# A helical minibinder against a DUF1508 domain-containing protein

The target was a DUF1508 domain-containing protein from Actinomadura, possibly one domain of a longer chain. The binding site combined a helical face with neighbouring strands and loops, and the binder was an 84-residue minibinder.

Target sequence: MRFQRYRTSDGQISWRFLTANHRLVALSPQGFPDEEHAAAAIRVVQLNAASASMDFSSDRGGMWTWAMRLEQVVVAISAHPYGRRREADSAAGRFRLQAAEARLDPWVAGRGEQRPRRRPVVLDC

Starting binder: NERERFEKEMKRFYKKAKKRIKKAKSKEARKLFEEFEDFYKFFSRRFKKDPKDESKFKLDNIFYYYKLLFRAYRKKLEKLLKKQ

Here is the predicted structure of the unmutated complex.
Amino acid sequence: MRFQRYRTSDGQISWRFLTANHRLVALSPQGFPDEEHAAAAIRVVQLNAASASMDFSSDRGGMWTWAMRLEQVVVAISAHPYGRRREADSAAGRFRLQAAEARLDPWVAGRGEQRPRRRPVVLDC
Amino acid sequence: NERERFEKEMKRFYKKAKKRIKKAKSKEARKLFEEFEDFYKFFSRRFKKDPKDESKFKLDNIFYYYKLLFRAYRKKLEKLLKKQ
């Protein structure tokens, strides 16, 4: 489990949370001016994950997402929707525990957005 | 203003914690203080110079992140230093 910073097409720096198998679990809710600002945002999540609130939302298609919130600010969001609220709830609970102990990968200036694979195996984020 | 008030609050705590950490026996406390010191220096150097277009980067949210981060460092450091 690890946080990784990357550059989006608009030039901002965002972060993603990855499994050992490189599957996306969570994303930053916004871009940041540079990699140091993103690192500070990641450290907020690492230090406060245990006390953070989790909000759950559904779309018109019945798919569920989670958001991690500290007081008034969303600090992390699910990378993928889930078919059931219970699945989103379980995924949010796992992220809370994993984020507190996950490492931050070294910054790599050329690292970009994770492209979709040619055929995703199973979408379970 | 709020940013100036926050700066003064962080500086006050930084000076206090820096004196206390010299007497600390805990390796954990010293490591956490080094992380806080890096953040404090980053804030002093970068944030004060960066906010030219706050709406573009949602800098109010980022400023709030820094307040949360400082509160987390302060809470953890105070707990570790009280055990000394």

All structures and binding effects described here came from computation rather than measurement.

The target's helical face presented E36, H37, A40, R43, V44, L47 and N48. Its strands contributed Q12, L70, V73 and V75, and its loops added Q30 to D34 and E71. The starting binder met the charged residues of the helical face with helix 2, rested the following loop near the target's F32 and P33, and laid helix 3 across the hydrophobic surface around the target's V44. Each variant was made from the running best and compared with it.

## Helix 3 and the surface around the target's V44

The first variant, Y64R/L69Y/Y73G/K76S, was a far poorer predicted binder. In the starting binder, Y64 had hydrogen-bonded to the target's E71, L69 had sat against its A40, R43 and V44, and Y73 and K76 had covered its L47. The variant could not be placed reliably on the target. Lost cover over L47, a helix-weakening glycine and crowding at position 69 were all possible causes.

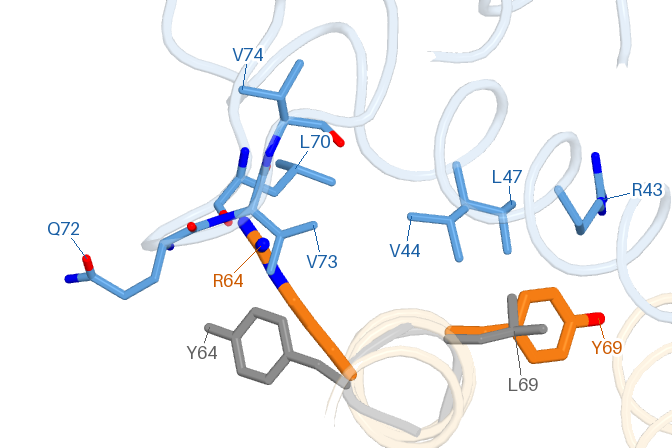
L69Y and Y64R near the target's R43, V44, L47, L70 and V73, with the variant laid onto the earlier pose, old side chains gray, new ones orange and target residues blue. These views use one predicted model apiece and draw its polar contacts as dashes; only those that persist from model to model count as bonds in the text.

With Y65V/L69F, predicted affinity fell sharply. The binder's Y65 had lain against the target's F32, A41, V44 and V75 and hydrogen-bonded to the backbone of its V74. No dependable binding arrangement emerged for the variant. Valine is short and less suited to helices, while phenylalanine needs more room than leucine, so either edit might have spoiled the fit.

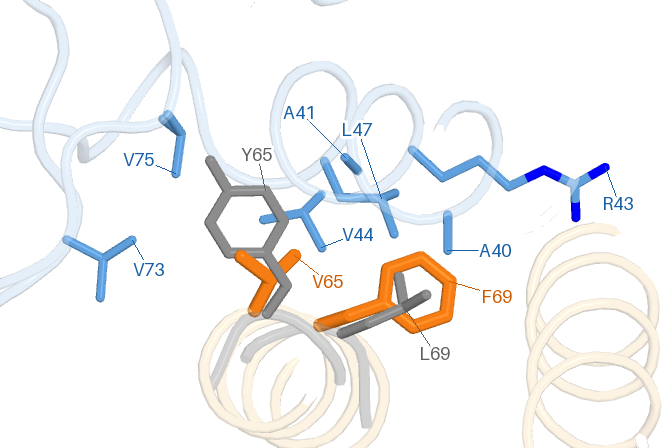
Y65V and L69F beside the target's A40, A41, R43, V44, V73 and V75.

Y65L/L69I/A72L/K76M was expected to be a much weaker binder. The original side chains had run along the target from F32 past V44 to L47, and the model found no convincing placement for the new set. Every replacement was hydrophobic, which suggested that matching the surface's oily character was insufficient without also matching its shape.

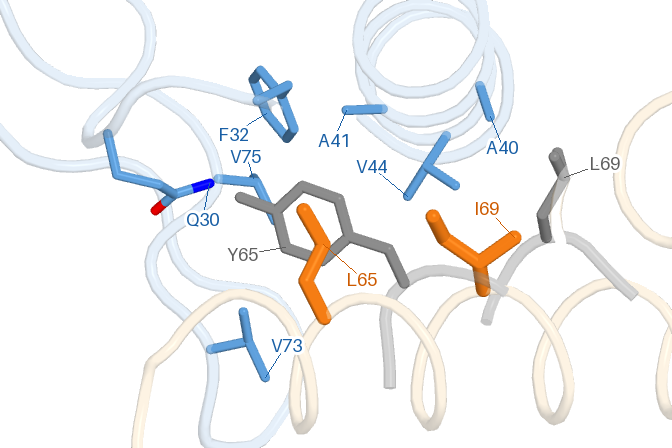
Y65L and L69I with the target's F32, A40, A41, V44, V73 and V75.

E35D/L69Y was predicted to be very harmful, and the starting design remained the running best. The binder's E35 had formed a salt bridge with the target's R43, which L69 also touched. Again the complex was too uncertain to read new contacts from. Every variant so far had replaced L69, making it a suspect, although it was never edited alone.

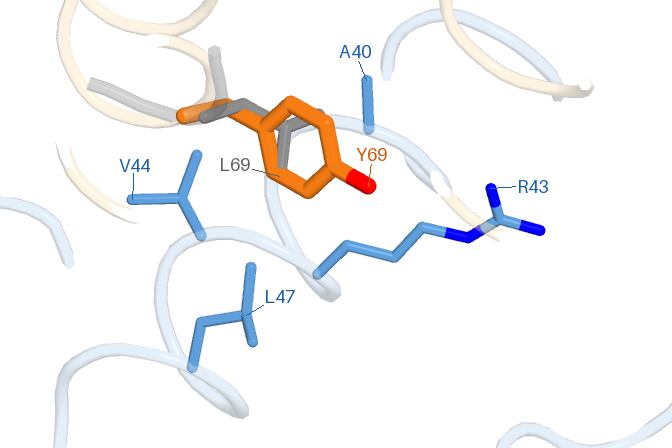
L69Y facing the target's A40, R43, V44 and L47.

Y65L on its own raised predicted affinity greatly and became the running best. The leucine gave up the tyrosine's backbone hydrogen bond and its contacts with the target's F32 and A41, settling against V44, V73 and V75 instead. Elsewhere, the binder's F39 reached the target's A40 and its N61 met V73, while hydrogen bonds to the target's Q30 and H37 disappeared.

A compact aliphatic side chain probably fitted these valines well enough to outweigh the lost polar contacts. The result also suggested that the earlier combination containing Y65L had suffered from its other edits.

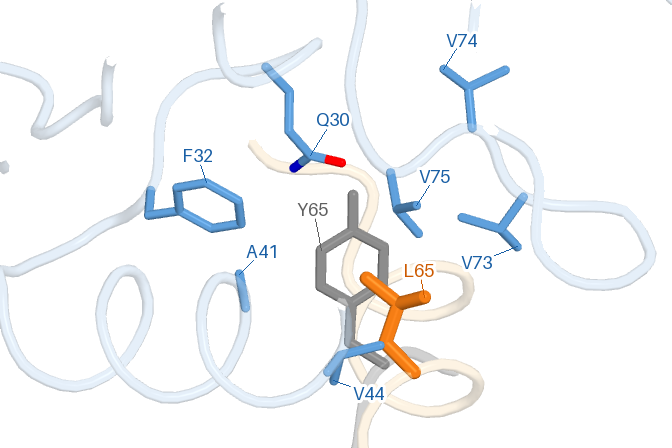
Y65L among the target's F32, A41, V44, V73, V74 and V75.

After A72G, predicted affinity was far lower. The binder's A72 had rested on the target's L47, whereas glycine only grazed L47 and N48. The binder's F39 also left the target's A40, and its F57 lost contacts with Q12 and Q30. Removing one methyl group may have both loosened the packing and made helix 3 less stable.

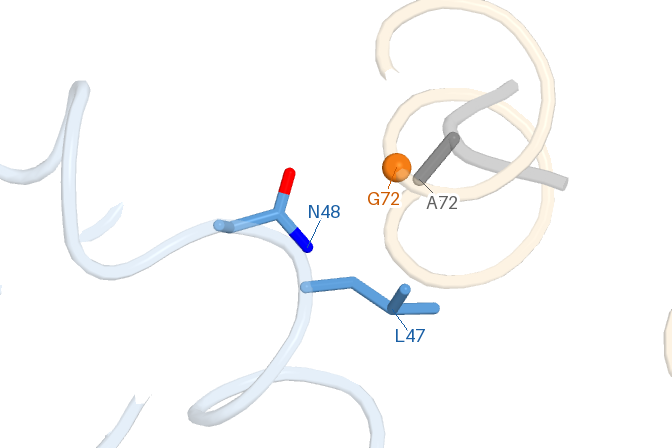
A72G next to the target's L47 and N48.

## Helix 2 and the edges of helix 3

F39L/N61I gave a much poorer predicted binder. Leucine at binder position 39 no longer held the target's A40, and isoleucine at 61 only brushed its Q30 and V73, where asparagine had packed against V73. The binder's L65 also lost the target's V73 and V75. New contacts with the target's P33 and R43 evidently did not compensate, though the loss could not be assigned to either edit.

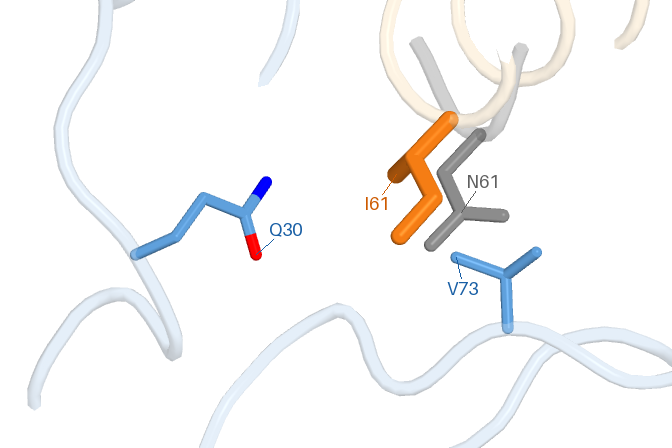
N61I near the target's Q30 and V73.

Predicted affinity rose with E35D/R71K, and both edits were carried forward. The binder's shorter D35 kept the salt bridge to the target's R43. Its R71 had by then been only marginally in touch with the target's E71, and K71 made no lasting contact. Both charges were preserved, and the contacts did not explain the gain.

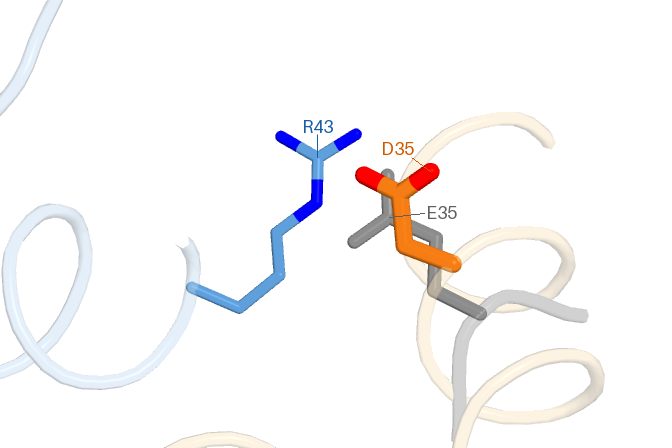
E35D opposite the target's R43.

## Helix 3 at the target's L47

A72G, made on this new running best, was again predicted to be very harmful. Firm contact with the target's L47 gave way to a light touch on L47 and N48. The binder's Y66 gained a hydrogen bond to the target's H37 and its K71 a salt bridge to E71, but the D35 salt bridge and F39 packing were lost. The same result in two backgrounds strengthened the case for alanine over glycine.

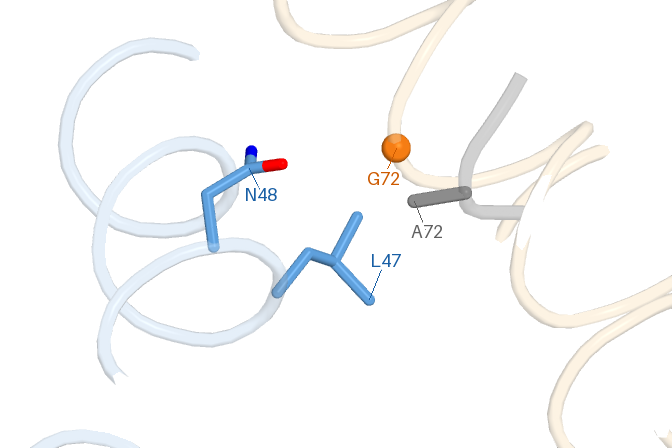
A72G alongside the target's L47 and N48.

## The binder's loop and the adjoining helices

F57W was expected to be a weaker binder. The binder's F57 had nestled against the target's Q12, G31, F32 and P33, with a backbone hydrogen bond to Q30. Tryptophan merely skimmed Q12 and P33, and the binder's F39 lost the target's A40. The larger ring probably could not sit where phenylalanine had.

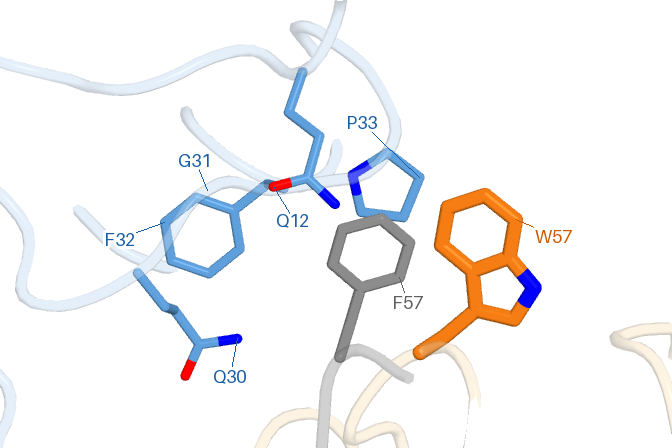
W57 from the F57W edit, beside the target's Q12, Q30, G31, F32 and P33.

For F42N/L68W, predicted affinity dropped steeply. The binder's F42 had covered the target's E36 and H37, and asparagine kept no stable contact. Tryptophan at binder position 68 retained the target's L70 and added E71, but the binder's F39 lost A40 and its L65 lost V73. The missing ring, the added bulk or both may have disturbed the packing.

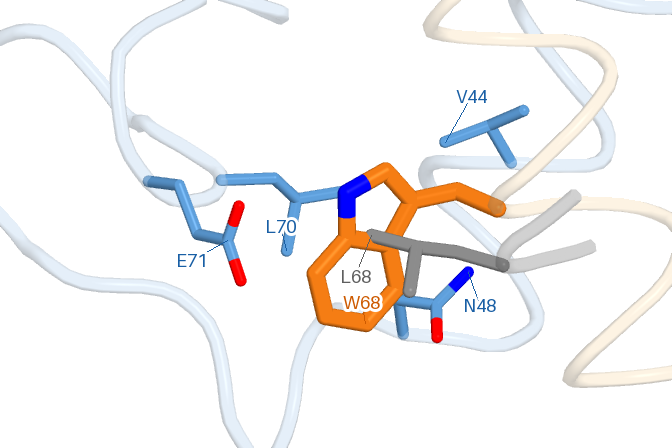
L68W near the target's V44, N48, L70 and E71.

E54R lowered predicted affinity. Neither side chain at this binder loop position made a persistent contact with the target, so the contacts offered no explanation. The charge reversal might have affected the loop itself or longer-range electrostatics.

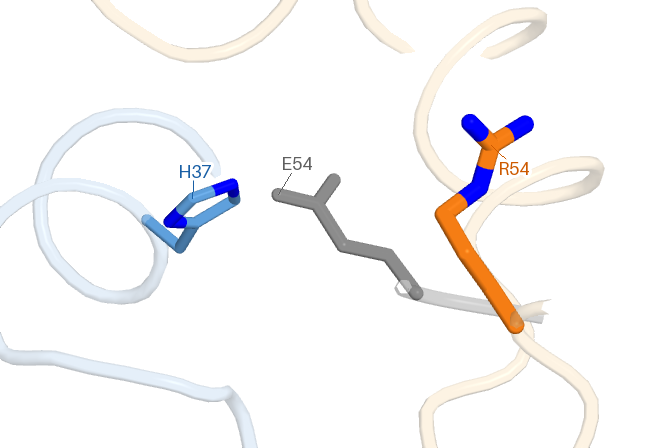
E54R with the target's H37.

E54P was also a poorer predicted binder. Position 54 still stayed clear of the target, but the binder's F39 lost the target's A40 and its L65 lost V73, while its Y66 and L68 gained contacts with H37 and E71. Proline may have reshaped the loop. Since both replacements removed a negative charge, glutamate might also have helped indirectly.

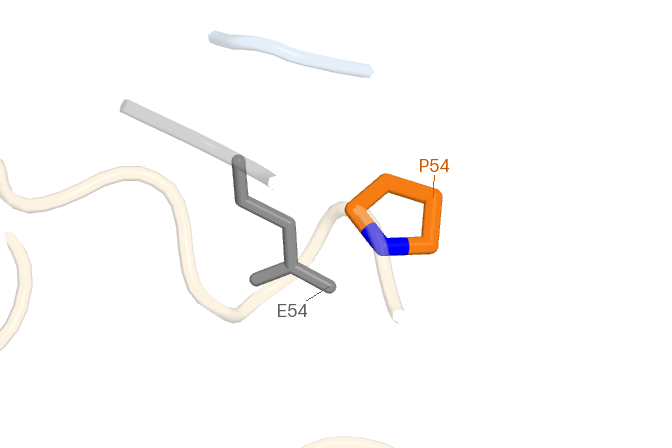
E54P, with the old binder laid onto the new pose and no target residue close enough to be drawn.

With F42V, predicted affinity was lower. Valine kept contact with the target's E36 but not H37, and the binder's L65 lost the target's V73 while its I62 gained P33. This single edit suggested that position 42 benefited from a side chain broad enough to reach H37.

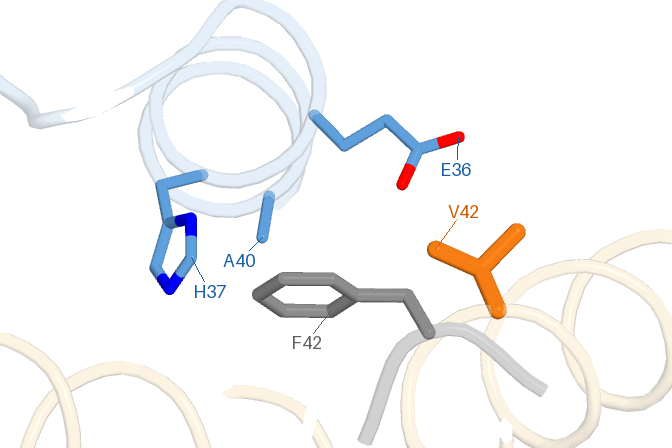
F42V facing the target's E36, H37 and A40.

## The C-terminal end of helix 3

K75R/K76H/L81F/K82A was expected to be a stronger binder and became the running best. Binder positions 75, 81 and 82 had no sustained target contact before or after, and H76 touched the target's L47 more lightly than K76 had. Farther away, the binder's D50 gained a hydrogen bond to the target's H37. An indirect effect on the helix or its placement was plausible, but no single edit could be credited.

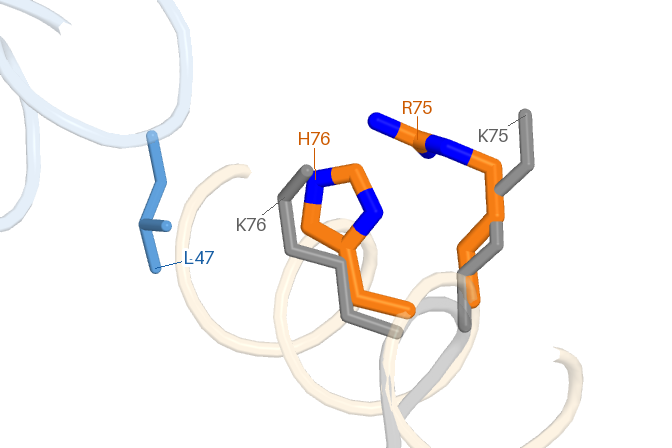
K76H and K75R near the target's L47.

## Both helices across the target's helical face

F42Y/R46L/L68W/A72Y was predicted to be very harmful. The binder's F42 had spanned the target's E36, H37 and A40, whereas tyrosine held only E36. Leucine at binder position 46 packed against the target's E36 and H37 but could not keep arginine's salt bridge to D34. The binder's W68 lay against the target's L70 and E71, and its Y72 against L47.

The binder shifted on the target, gaining loop contacts with Q12, Q30 and P33 but losing its F39 packing and D50 hydrogen bond. Added bulk and the lost salt bridge could both have contributed.

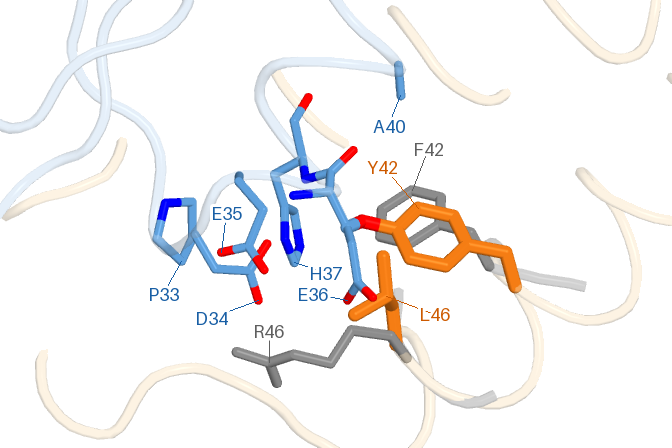
F42Y and R46L beside the target's P33, D34, E36, H37 and A40.

## The complex as a whole

The best design overall carried E35D/Y65L/R71K/K75R/K76H/L81F/K82A. Its predicted affinity was far higher than that of the start, and its interface was modelled with confidence.

Final binder: NERERFEKEMKRFYKKAKKRIKKAKSKEARKLFEDFEDFYKFFSRRFKKDPKDESKFKLDNIFYLYKLLFKAYRRHLEKLFAKQ

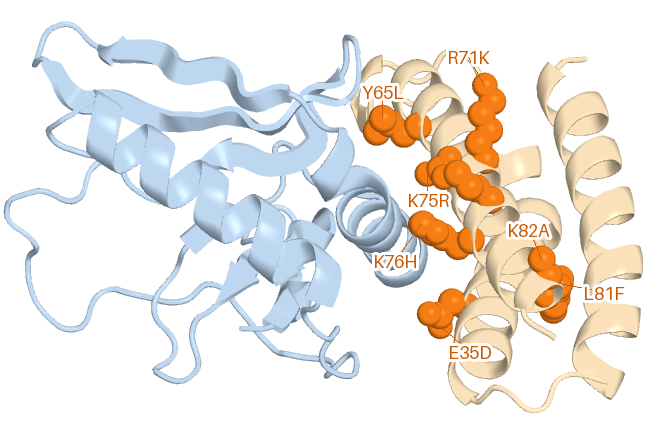
The whole final complex, with the target pale blue, the binder pale orange and the side chains that differ from the start as orange spheres.

## What the target wanted from a binder

The predictions favored a closely fitted aliphatic centre on the binder's helix 3. Leucine at 65, against the target's V44, L70, V73 and V75, was the one improvement traced to a single edit. Leucine stayed at 69, against the target's R43, V44 and L47, while the binder's A72 and Y73 also covered L47.

Around that centre, the predictions favored phenylalanine at binder position 57 for the target's Q12 and G31 to P33, and at 42 for its E36, H37 and A40. The binder's F39 on the target's A40 was retained with less direct support. So was a polar rim, in which the binder's D35, R45, R46, D50 and Y64 paired with the target's R43, E36, D34, H37 and E71, respectively.

The edits to avoid, by these predictions, were glycine at binder position 72, tryptophan at 57, valine at 42, and arginine or proline at 54. Replacing L69 or placing tryptophan at 68 also looked risky, though both were tested only in combinations. Overall, the predictions favored hydrophobic side chains sized to this surface over simply adding bulk.